Minibinder mutations against a Bacillaceae aconitase X swivel domain-containing protein

Target sequence: MAQQKPNLGKSICIAGNVLVGGEAEGEIAGTNEMLSFWGGFDPASGQVIDRRHSLYGKSLASKVLAMPCGKGSSTGSPVLLDAIVTGNAPAGLLLNKTDEILALGVVVCEEFFDKKIPIIVLNNHHFAEAVKAKKAKIFADGTVILYQEGE

Starting binder, 74 residues: RLDLRELFRLDPRERAKEVKKRAKRAADRVVAAVSPVDGEDSADDGEREKRLKKQAIDYVAYLADEVAADFLLQ

Folding the sequences together gives this model.
């Protein structure tokens, strides 16, 4: 019968560096582990298929993915691009450090398919909050609203 | 801006020109996004652009193969 913490469906407004601008909103899939889209993500289902990854078995489709960065130099972005085109990609990415390979994949997708997802880079403090948050809303200028668990 | 089906219909020389144009544009956009700081080492931007252009061309080649496969299955 411990009294739960009352406060409160609070949200916090943060800002990050914009790698790819755009708007997105969705439930957060948060992790502190890098994900390689090549081999670790199925663009046909939007699911994480790397059995050793903390998000294994979860769909990233239409969610905001919060992860430190991609894994590997060039091997994830074509898979992510395929998922963007087919509608199975994350709605947006919140990263902890700059990932030019992911950014390139999304920009190439925009140049050829006129489709993209936003990518924002957050500092350590804000990234830690994003990984724990329940939902995010991303704005094109790099503003992010995080909606916390526990109201 | 031409989609991949329209790009696929260009003759090979015109297609190659358009691909290189879009690859350079994509690389320039990413370099701009990752190098916002004045006073940074600008020589690194030149090498980064070359690497990103090559990667953008590789991505486009991959995409063209996927579109060609879909087109042939119609």
């Amino acid at each position: 019968m411990a009294q739960q913490k009352p406060n409160l469906g609070k949200s916090i407004c943060i800002a990050g560096n914009v790698l790819v601008g755009g708007e997105a909103e969705g439930e957060i899939a948060g992790t502190n582990e890098m994900l390689s889209f090549w081999g670790g993500f199925d663009p046909a289902s939007g699911q994480v298929i790397d059995r050793r990854h903390s998000l294994y078995g979860k769909s990233l489709a239409s969610k905001v993915l919060a992860m430190p960065c991609g894994k590997g130099s060039s091997t994830g972005s074509p898979v992510l691009l395929d998922a963007i085109v087919t509608g199975n990609a994350p709605a947006g990415l919140l990263l902890n450090k700059t990932d030019e390979i992911l950014a390139l994949g999304v920009v190439v997708c925009e140049e050829f398919f006129d489709k993209k997802i936003p990518i924002i880079v957050l500092n350590n403090h804000h990234f830690a909050e994003a990984v724990k948050a329940k939902k995010a809303k991303i704005f094109a200028d790099g503003t992010v609203i995080l909606y916390q668990e526990g109201e | 801006r031409l989609d991949l089906r329209e790009l696929f219909r260009l003759d090979p020389r015109e297609r190659a020109k358009e691909v290189k144009k879009r690859a350079k544009r994509a690389a320039d956009r990413v370099v701009a996004a990752v190098s916002p700081v004045d006073g940074e080492d600008s020589a690194d931007d030149g090498e980064r652009e070359k690497r990103l252009k090559k990667q953008a061309i590789d991505y486009v080649a991959y995409l063209a193969d996927e579109v060609a496969a879909d087109f042939l299955l119609q």

The site is a largely helical surface of the target. Its hydrophobic stretch includes Pro78, Leu81, Leu104, Val107, Val108, Phe112 and Phe113, with the acidic Glu100, Glu110 and Glu111 alongside and Leu19 on a strand. The starting binder meets it mainly through helices 2 and 3, with smaller contributions from helix 1 and the N-terminus.

All structures and binding outcomes here come from computation, and none has been measured. Mutations are always in the binder. Each design is compared with the working design, the best so far, which is initially the starting binder.

Design 1. Ala33Lys with Arg51Asp is predicted to be strongly deleterious. Ala33, in helix 2, rests against target Leu19, whereas lysine only grazes that residue and its neighbour Val18. In helix 3, Asp51 cannot keep the arginine's salt bridge to target Glu100. Either a charge beside a hydrophobic patch or the lost ion pair could account for the drop.

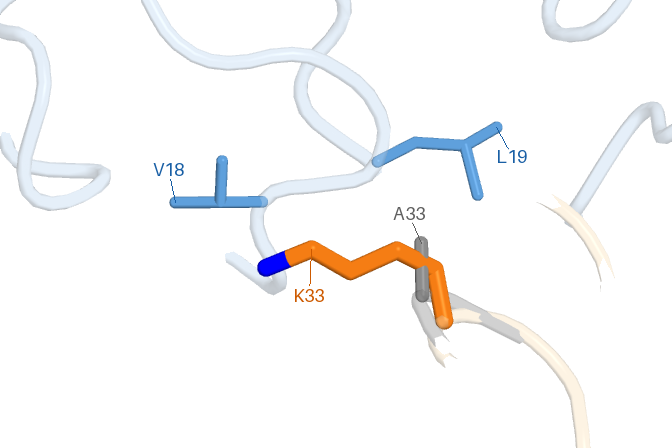
Ala33Lys beside target Val18 and Leu19, with the old side chain in gray, the new one in orange and target residues in blue. The close-ups each come from a single predicted structure, whose polar contacts are dashed; the description keeps to bonds found in a majority of the models.

Design 2. The prediction for Arg22Asn and Leu63Ala is deleterious. Asn22, in helix 2, still lies against target Phe112 but lacks the hydrogen bond to the backbone of target Glu111. Leu63, in helix 3, covers target Leu81 and Phe113, while alanine hardly reaches the first and misses the second. Binder Val67 picks up target Phe113, but thinner hydrophobic packing is a plausible cost.

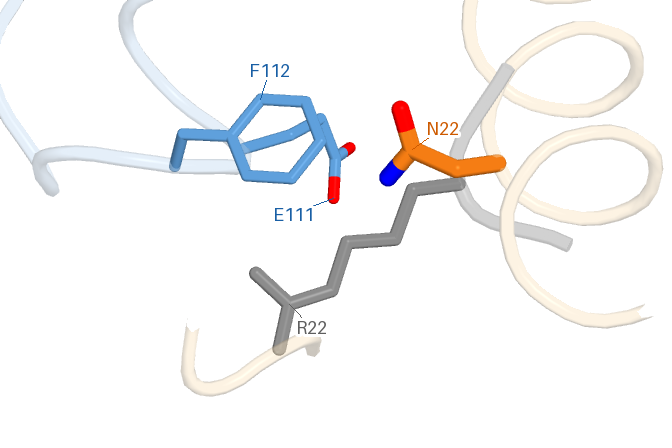
Arg22Asn with target Glu111 and Phe112.

Design 3. Arg25Gly plus Tyr59Arg is predicted to be strongly deleterious. Glycine gives up a salt bridge to target Glu111 and may also loosen helix 2. In helix 3, Arg59 hydrogen-bonds to target Ser77 and the backbone of Ser74, but loses the tyrosine's packing against target Leu104 and Gly105. An extra polar bond seems a poor return for these losses.

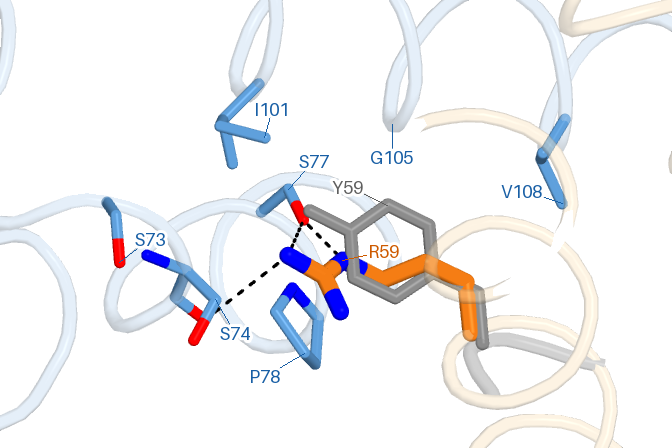
Tyr59Arg among target residues including Ser74, Ser77, Pro78 and Gly105.

Design 4. Together, Arg22Trp and Val60Phe give a strongly deleterious prediction. Trp22 leans on target Glu111 without the arginine's hydrogen bond or its contact with target Phe112. Phe60, in helix 3, keeps target Phe112 and adds Val108, while binder Leu2 replaces Leu7 against that phenylalanine. Two bulky rings may crowd this part of the interface.

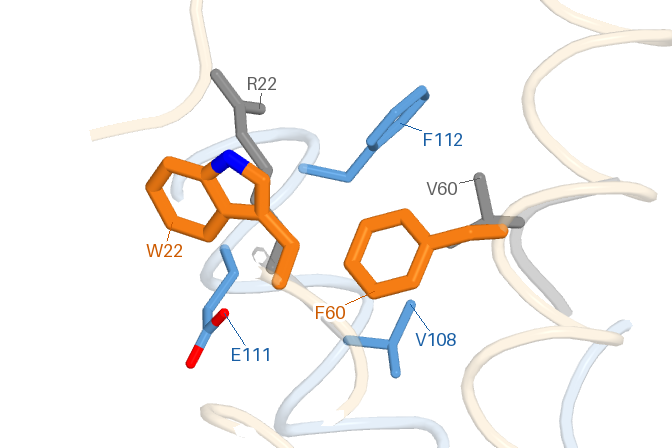
Val60Phe and Arg22Trp around target Val108, Glu111 and Phe112.

Design 5. Arg22Glu and Tyr62Asn are predicted to be strongly deleterious. Glu22 stays against target Phe112 but puts a negative charge near target Glu111, where arginine donates a hydrogen bond. Asn62, in helix 3, loses the tyrosine's contact with target Pro78. Charge repulsion is a reasonable suspect, although the two mutations are not separated.

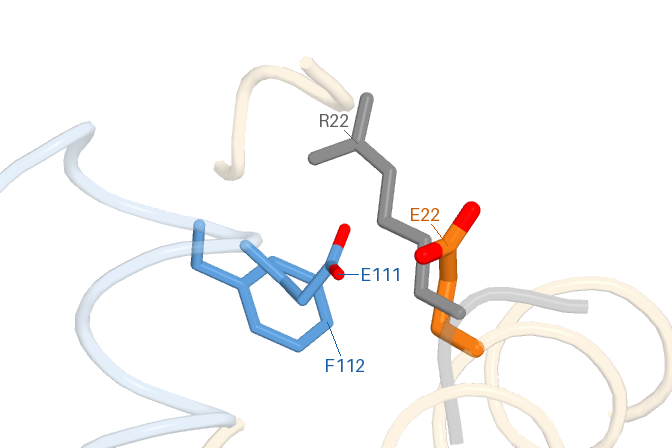
Arg22Glu near target Glu111 and Phe112.

Design 6. The combination of Leu4Gln, Arg29Asn and Ala33Leu is predicted to be strongly deleterious. No reliable binding pose emerges, so the new contacts are unknown. In the working design, Leu4 of helix 1 covers target Phe112 and Phe113, Arg29 of helix 2 pairs with target Glu110 and Glu111, and Ala33 meets target Leu19. All three regions are altered at once, leaving the cause open.

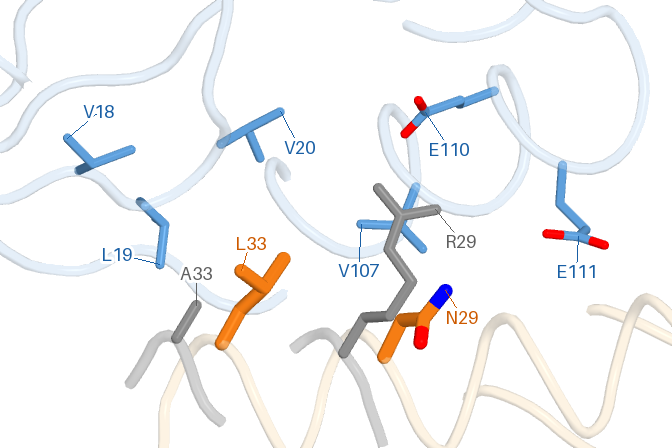
Arg29Asn and Ala33Leu with target residues including Leu19, Val107, Glu110 and Glu111.

Design 7. Leu52Asn with Val60Phe is predicted to be strongly deleterious. The model cannot place this binder with confidence. Leu52, in helix 3, normally sits against target Glu100 and Leu104, and asparagine offers less nonpolar surface for that role. Phe60 now appears in two poor designs, which suggests limited room beside target Phe112, though it is never tested alone.

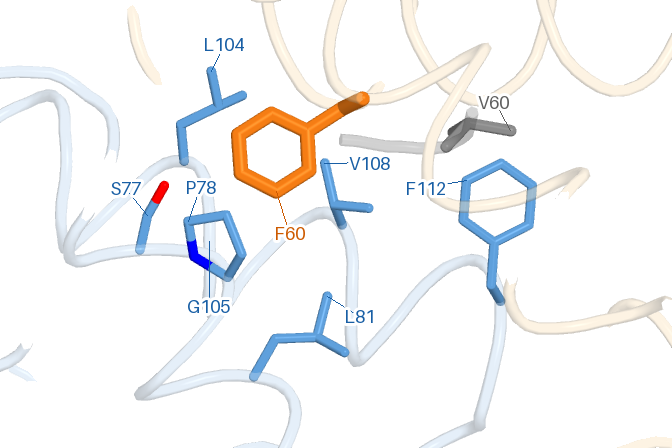
Val60Phe with target residues including Leu81, Val108 and Phe112.

Design 8. Leu4Trp and Leu52Met are predicted to be neutral, and the working design stays as it is. Met52 preserves the leucine's contacts with target Glu100 and Leu104. Trp4 keeps target Phe113 but leaves Phe112, and binder Arg1 gains a salt bridge to target Asp114. Both positions appear to tolerate another hydrophobic side chain.

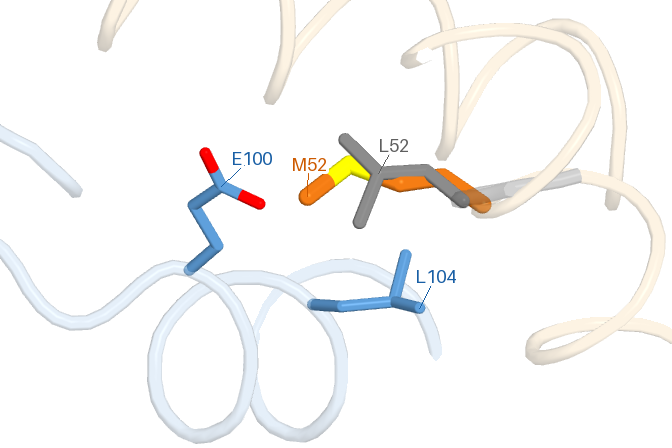
Leu52Met against target Glu100 and Leu104.

Design 9. Ala26Met with Tyr59Phe is predicted to be beneficial. Ala26, in helix 2, reaches only target Val108, while methionine extends to Val107 and Glu111 as well. Phe59 gives up the hydrogen bond to target Ser77 and the contact with Leu104, but keeps Ser77, Pro78 and Gly105 close and adds target Leu81 and Val108. Binder Arg22 also takes over a salt bridge to target Glu111 from Arg29. Fuller coverage of the hydrophobic stretch probably explains the gain, and both mutations enter the working design.

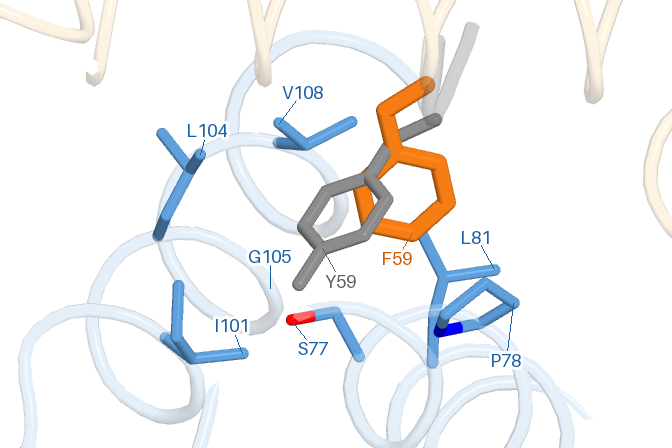
Tyr59Phe among target residues including Ser77, Pro78, Leu81 and Val108.

Design 10. For Val60Gln, Leu63Val and Leu72Trp, the predicted effect is strongly deleterious. There is no dependable pose to inspect. Val60 and Leu63 ordinarily meet target Phe112 and Leu81, respectively, whereas Leu72, late in helix 3, has no stable target contact. Making one packing residue polar and shortening the other may undermine this hydrophobic patch.

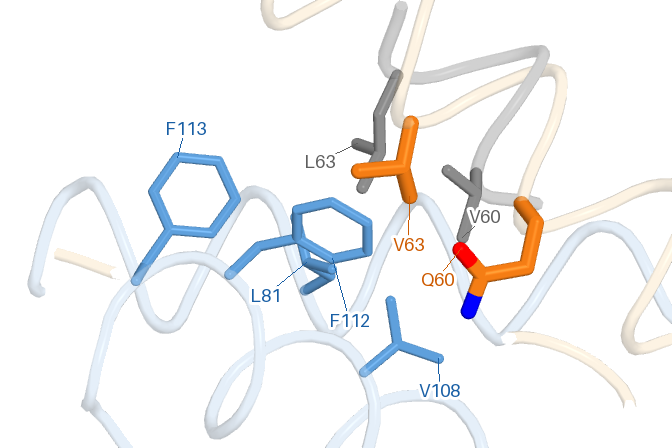
Leu63Val and Val60Gln near target Leu81, Val108, Phe112 and Phe113.

Design 11. Leu4Asp paired with Met26Ile is predicted to be deleterious. Ile26 reaches the same target residues as methionine: Val107, Val108 and Glu111. Asp4 retains target Phe112 but loses Phe113, bringing a carboxylate to an aromatic surface near acidic residues. That mismatch looks the likelier cause, although branched isoleucine may also suit the helix less well.

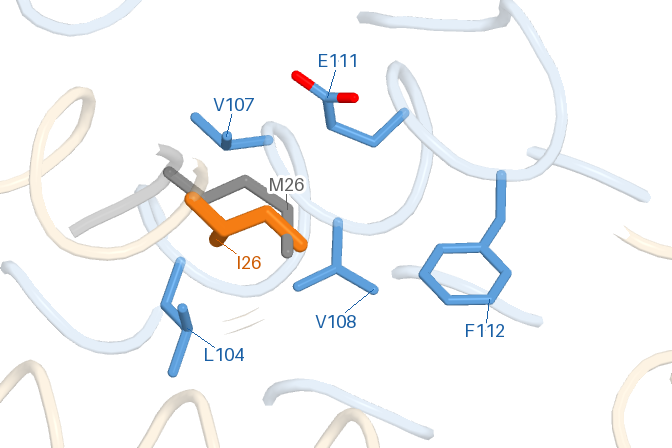
Met26Ile with target residues including Val107, Val108 and Glu111.

Design 12. A neutral effect is predicted for Arg48Met and Phe71Met, and neither is kept. Met48, in helix 3, still lies along target Glu100 but cannot form the arginine's salt bridge. Position 71, near the C-terminus, has no lasting target contact with either side chain. This ion pair appears dispensable, perhaps because binder Arg51 pairs with the same glutamate.

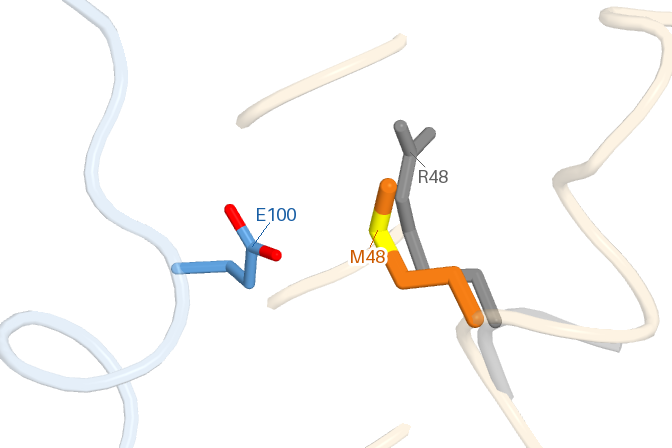
Arg48Met beside target Glu100.

Design 13. Arg29Trp and Phe71Val are predicted to be strongly deleterious. Trp29 keeps target Val107 and adds Val20, but forfeits the salt bridge to target Glu110. Val71, like the phenylalanine, stays off the target. Binder Arg51 also loses its pairing with target Glu100. The result suggests that added hydrophobic area cannot replace the charge at 29, though an effect of Val71 on the fold is possible.

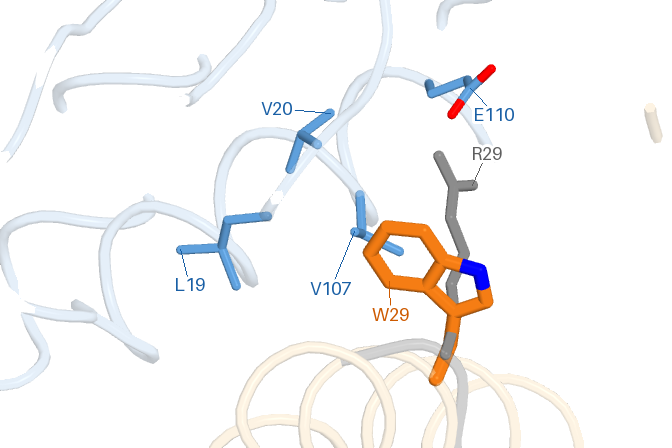
Arg29Trp with target Leu19, Val20, Val107 and Glu110.

Design 14. Arg22Gln, Glu49Ala and Leu72Gly are predicted to be beneficial. Gln22 drops the arginine's contacts with target Glu111 and Phe112, and helix 3 positions 49 and 72 make no regular target contact before or after. Elsewhere, binder Val60 gains target Val108, and Leu63 and Ala64 gain target Phe112, while a few contacts, including binder Tyr62 with target Pro78, disappear. Helix 3 may be settling more closely around the target's phenylalanine, but no single mutation can be credited. All three join the working design.

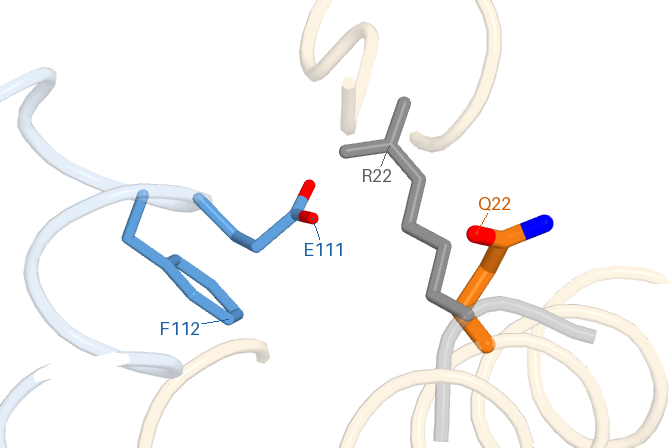
Arg22Gln near target Glu111 and Phe112.

Design 15. With Leu4His and Ala33Leu, the prediction is strongly deleterious. His4 only brushes target Phe112, which leucine packs against. Leu33 meets target Leu19 just as alanine does, so its bulk wins no new partner. Weaker cover of the aromatic ring or crowding at 33 could be responsible.

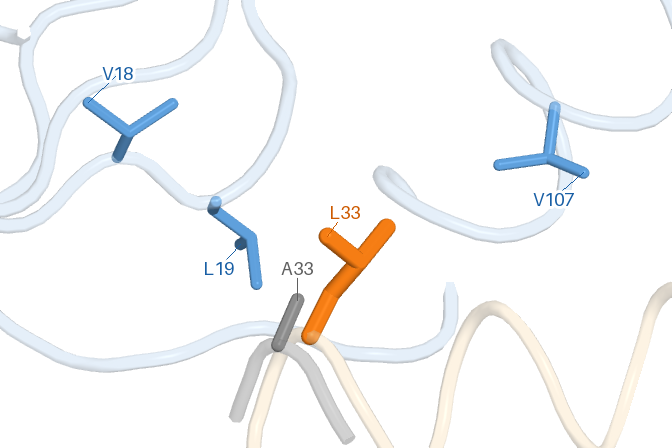
Ala33Leu with target Val18, Leu19 and Val107.

Design 16. Arg1Ala plus Val34Lys is predicted to be deleterious. Ala1 loses the N-terminal salt bridge to target Asp114. Lys34, in helix 2, gains one to target Glu100 and keeps Thr98, but gives up the valine's packing against target Leu19. Binder Val60 and Leu63 also lose target Val108 and Phe112, respectively. The new ion pair apparently does not make up for these losses.

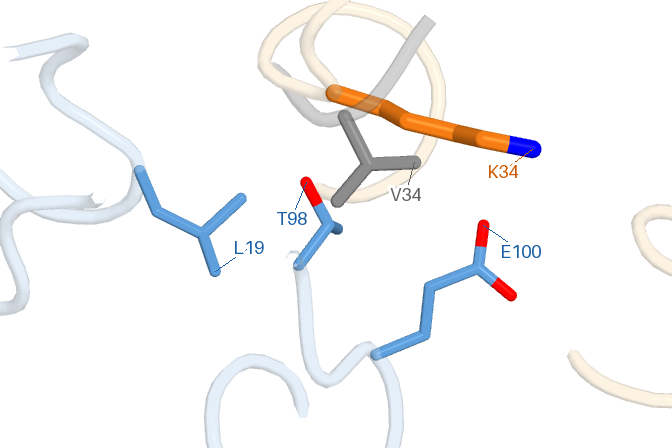
Val34Lys among target Leu19, Thr98 and Glu100.

Design 17. The pair Arg1His and Phe59Asp is predicted to be deleterious. His1 stays beside target Asp114 without a salt bridge. Asp59 hydrogen-bonds to target Ser77 and retains Val108, but loses target Pro78 and Leu81, and binder Ala64 and Val67 come away from target Phe112. As with arginine at 59, polar bonding seems a weak substitute for the ring.

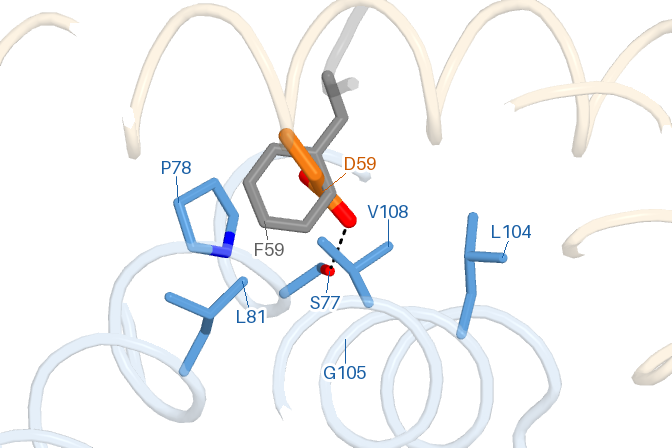
Phe59Asp with target residues including Ser77, Pro78, Leu81 and Val108.

Design 18. Ala56Phe and Ala64Val, both in helix 3, are predicted to be strongly deleterious. Phe56 extends beyond target Leu104 to Val107 and Val108, but binder Val30 loses the first two of these and Leu52 loses Leu104. Val64 gives up the alanine's contact with target Phe112. The larger side chains probably displace neighbours that already fit.

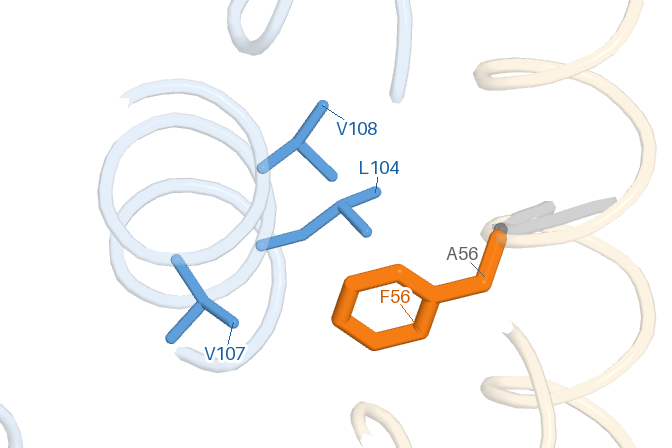
Ala56Phe against target Leu104, Val107 and Val108.

Design 19. Arg9Ala with Tyr62His is predicted to be beneficial, and both are carried forward. Neither position 9, in helix 1, nor position 62 holds a steady target contact before or after. Binder Phe59 gains packing against target Leu104, but the contacts do not explain how these mutations help.

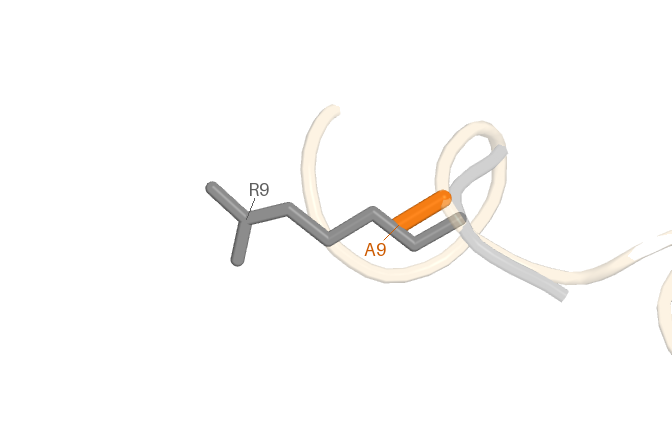
Arg9Ala, with no target residue close enough to be drawn.

Design 19 is the best overall, with a confidently modelled interface and a large predicted improvement over the start. It carries Arg9Ala, Arg22Gln, Ala26Met, Glu49Ala, Tyr59Phe, Tyr62His and Leu72Gly.

Final binder: RLDLRELFALDPRERAKEVKKQAKRMADRVVAAVSPVDGEDSADDGERAKRLKKQAIDFVAHLADEVAADFGLQ

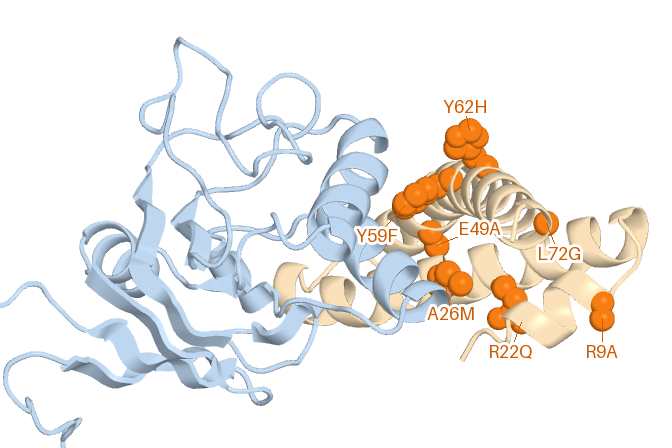
The whole final complex, with the target in pale blue, the binder in pale orange and side chains that differ from the start as orange spheres.

Because mutations come in groups, preferences at single positions are inferences. The predictions favor a close-fitting hydrophobic face: binder Phe59 against target Pro78, Leu81, Leu104 and Val108, Met26 across target Val107 and Val108, and Val30 and leucine or methionine at 52 on target Leu104. Target Phe112 and Phe113 are best served by nonpolar residues at binder positions 4, 60, 63 and 67, while binder Ala33 and Val34 cover target Leu19.

At the acidic rim, the predictions favor keeping binder Arg25, Arg29 and Arg51, which can pair with target Glu111, Glu110 and Glu100, respectively. Binder Arg48 appears replaceable, and position 22 need not touch the target. They favor keeping binder positions 33, 56 and 64 small, and avoiding a large ring at 60, a shorter side chain at 63, an acid at 22, and polar or charged replacements at 4, 34, 52 and 59.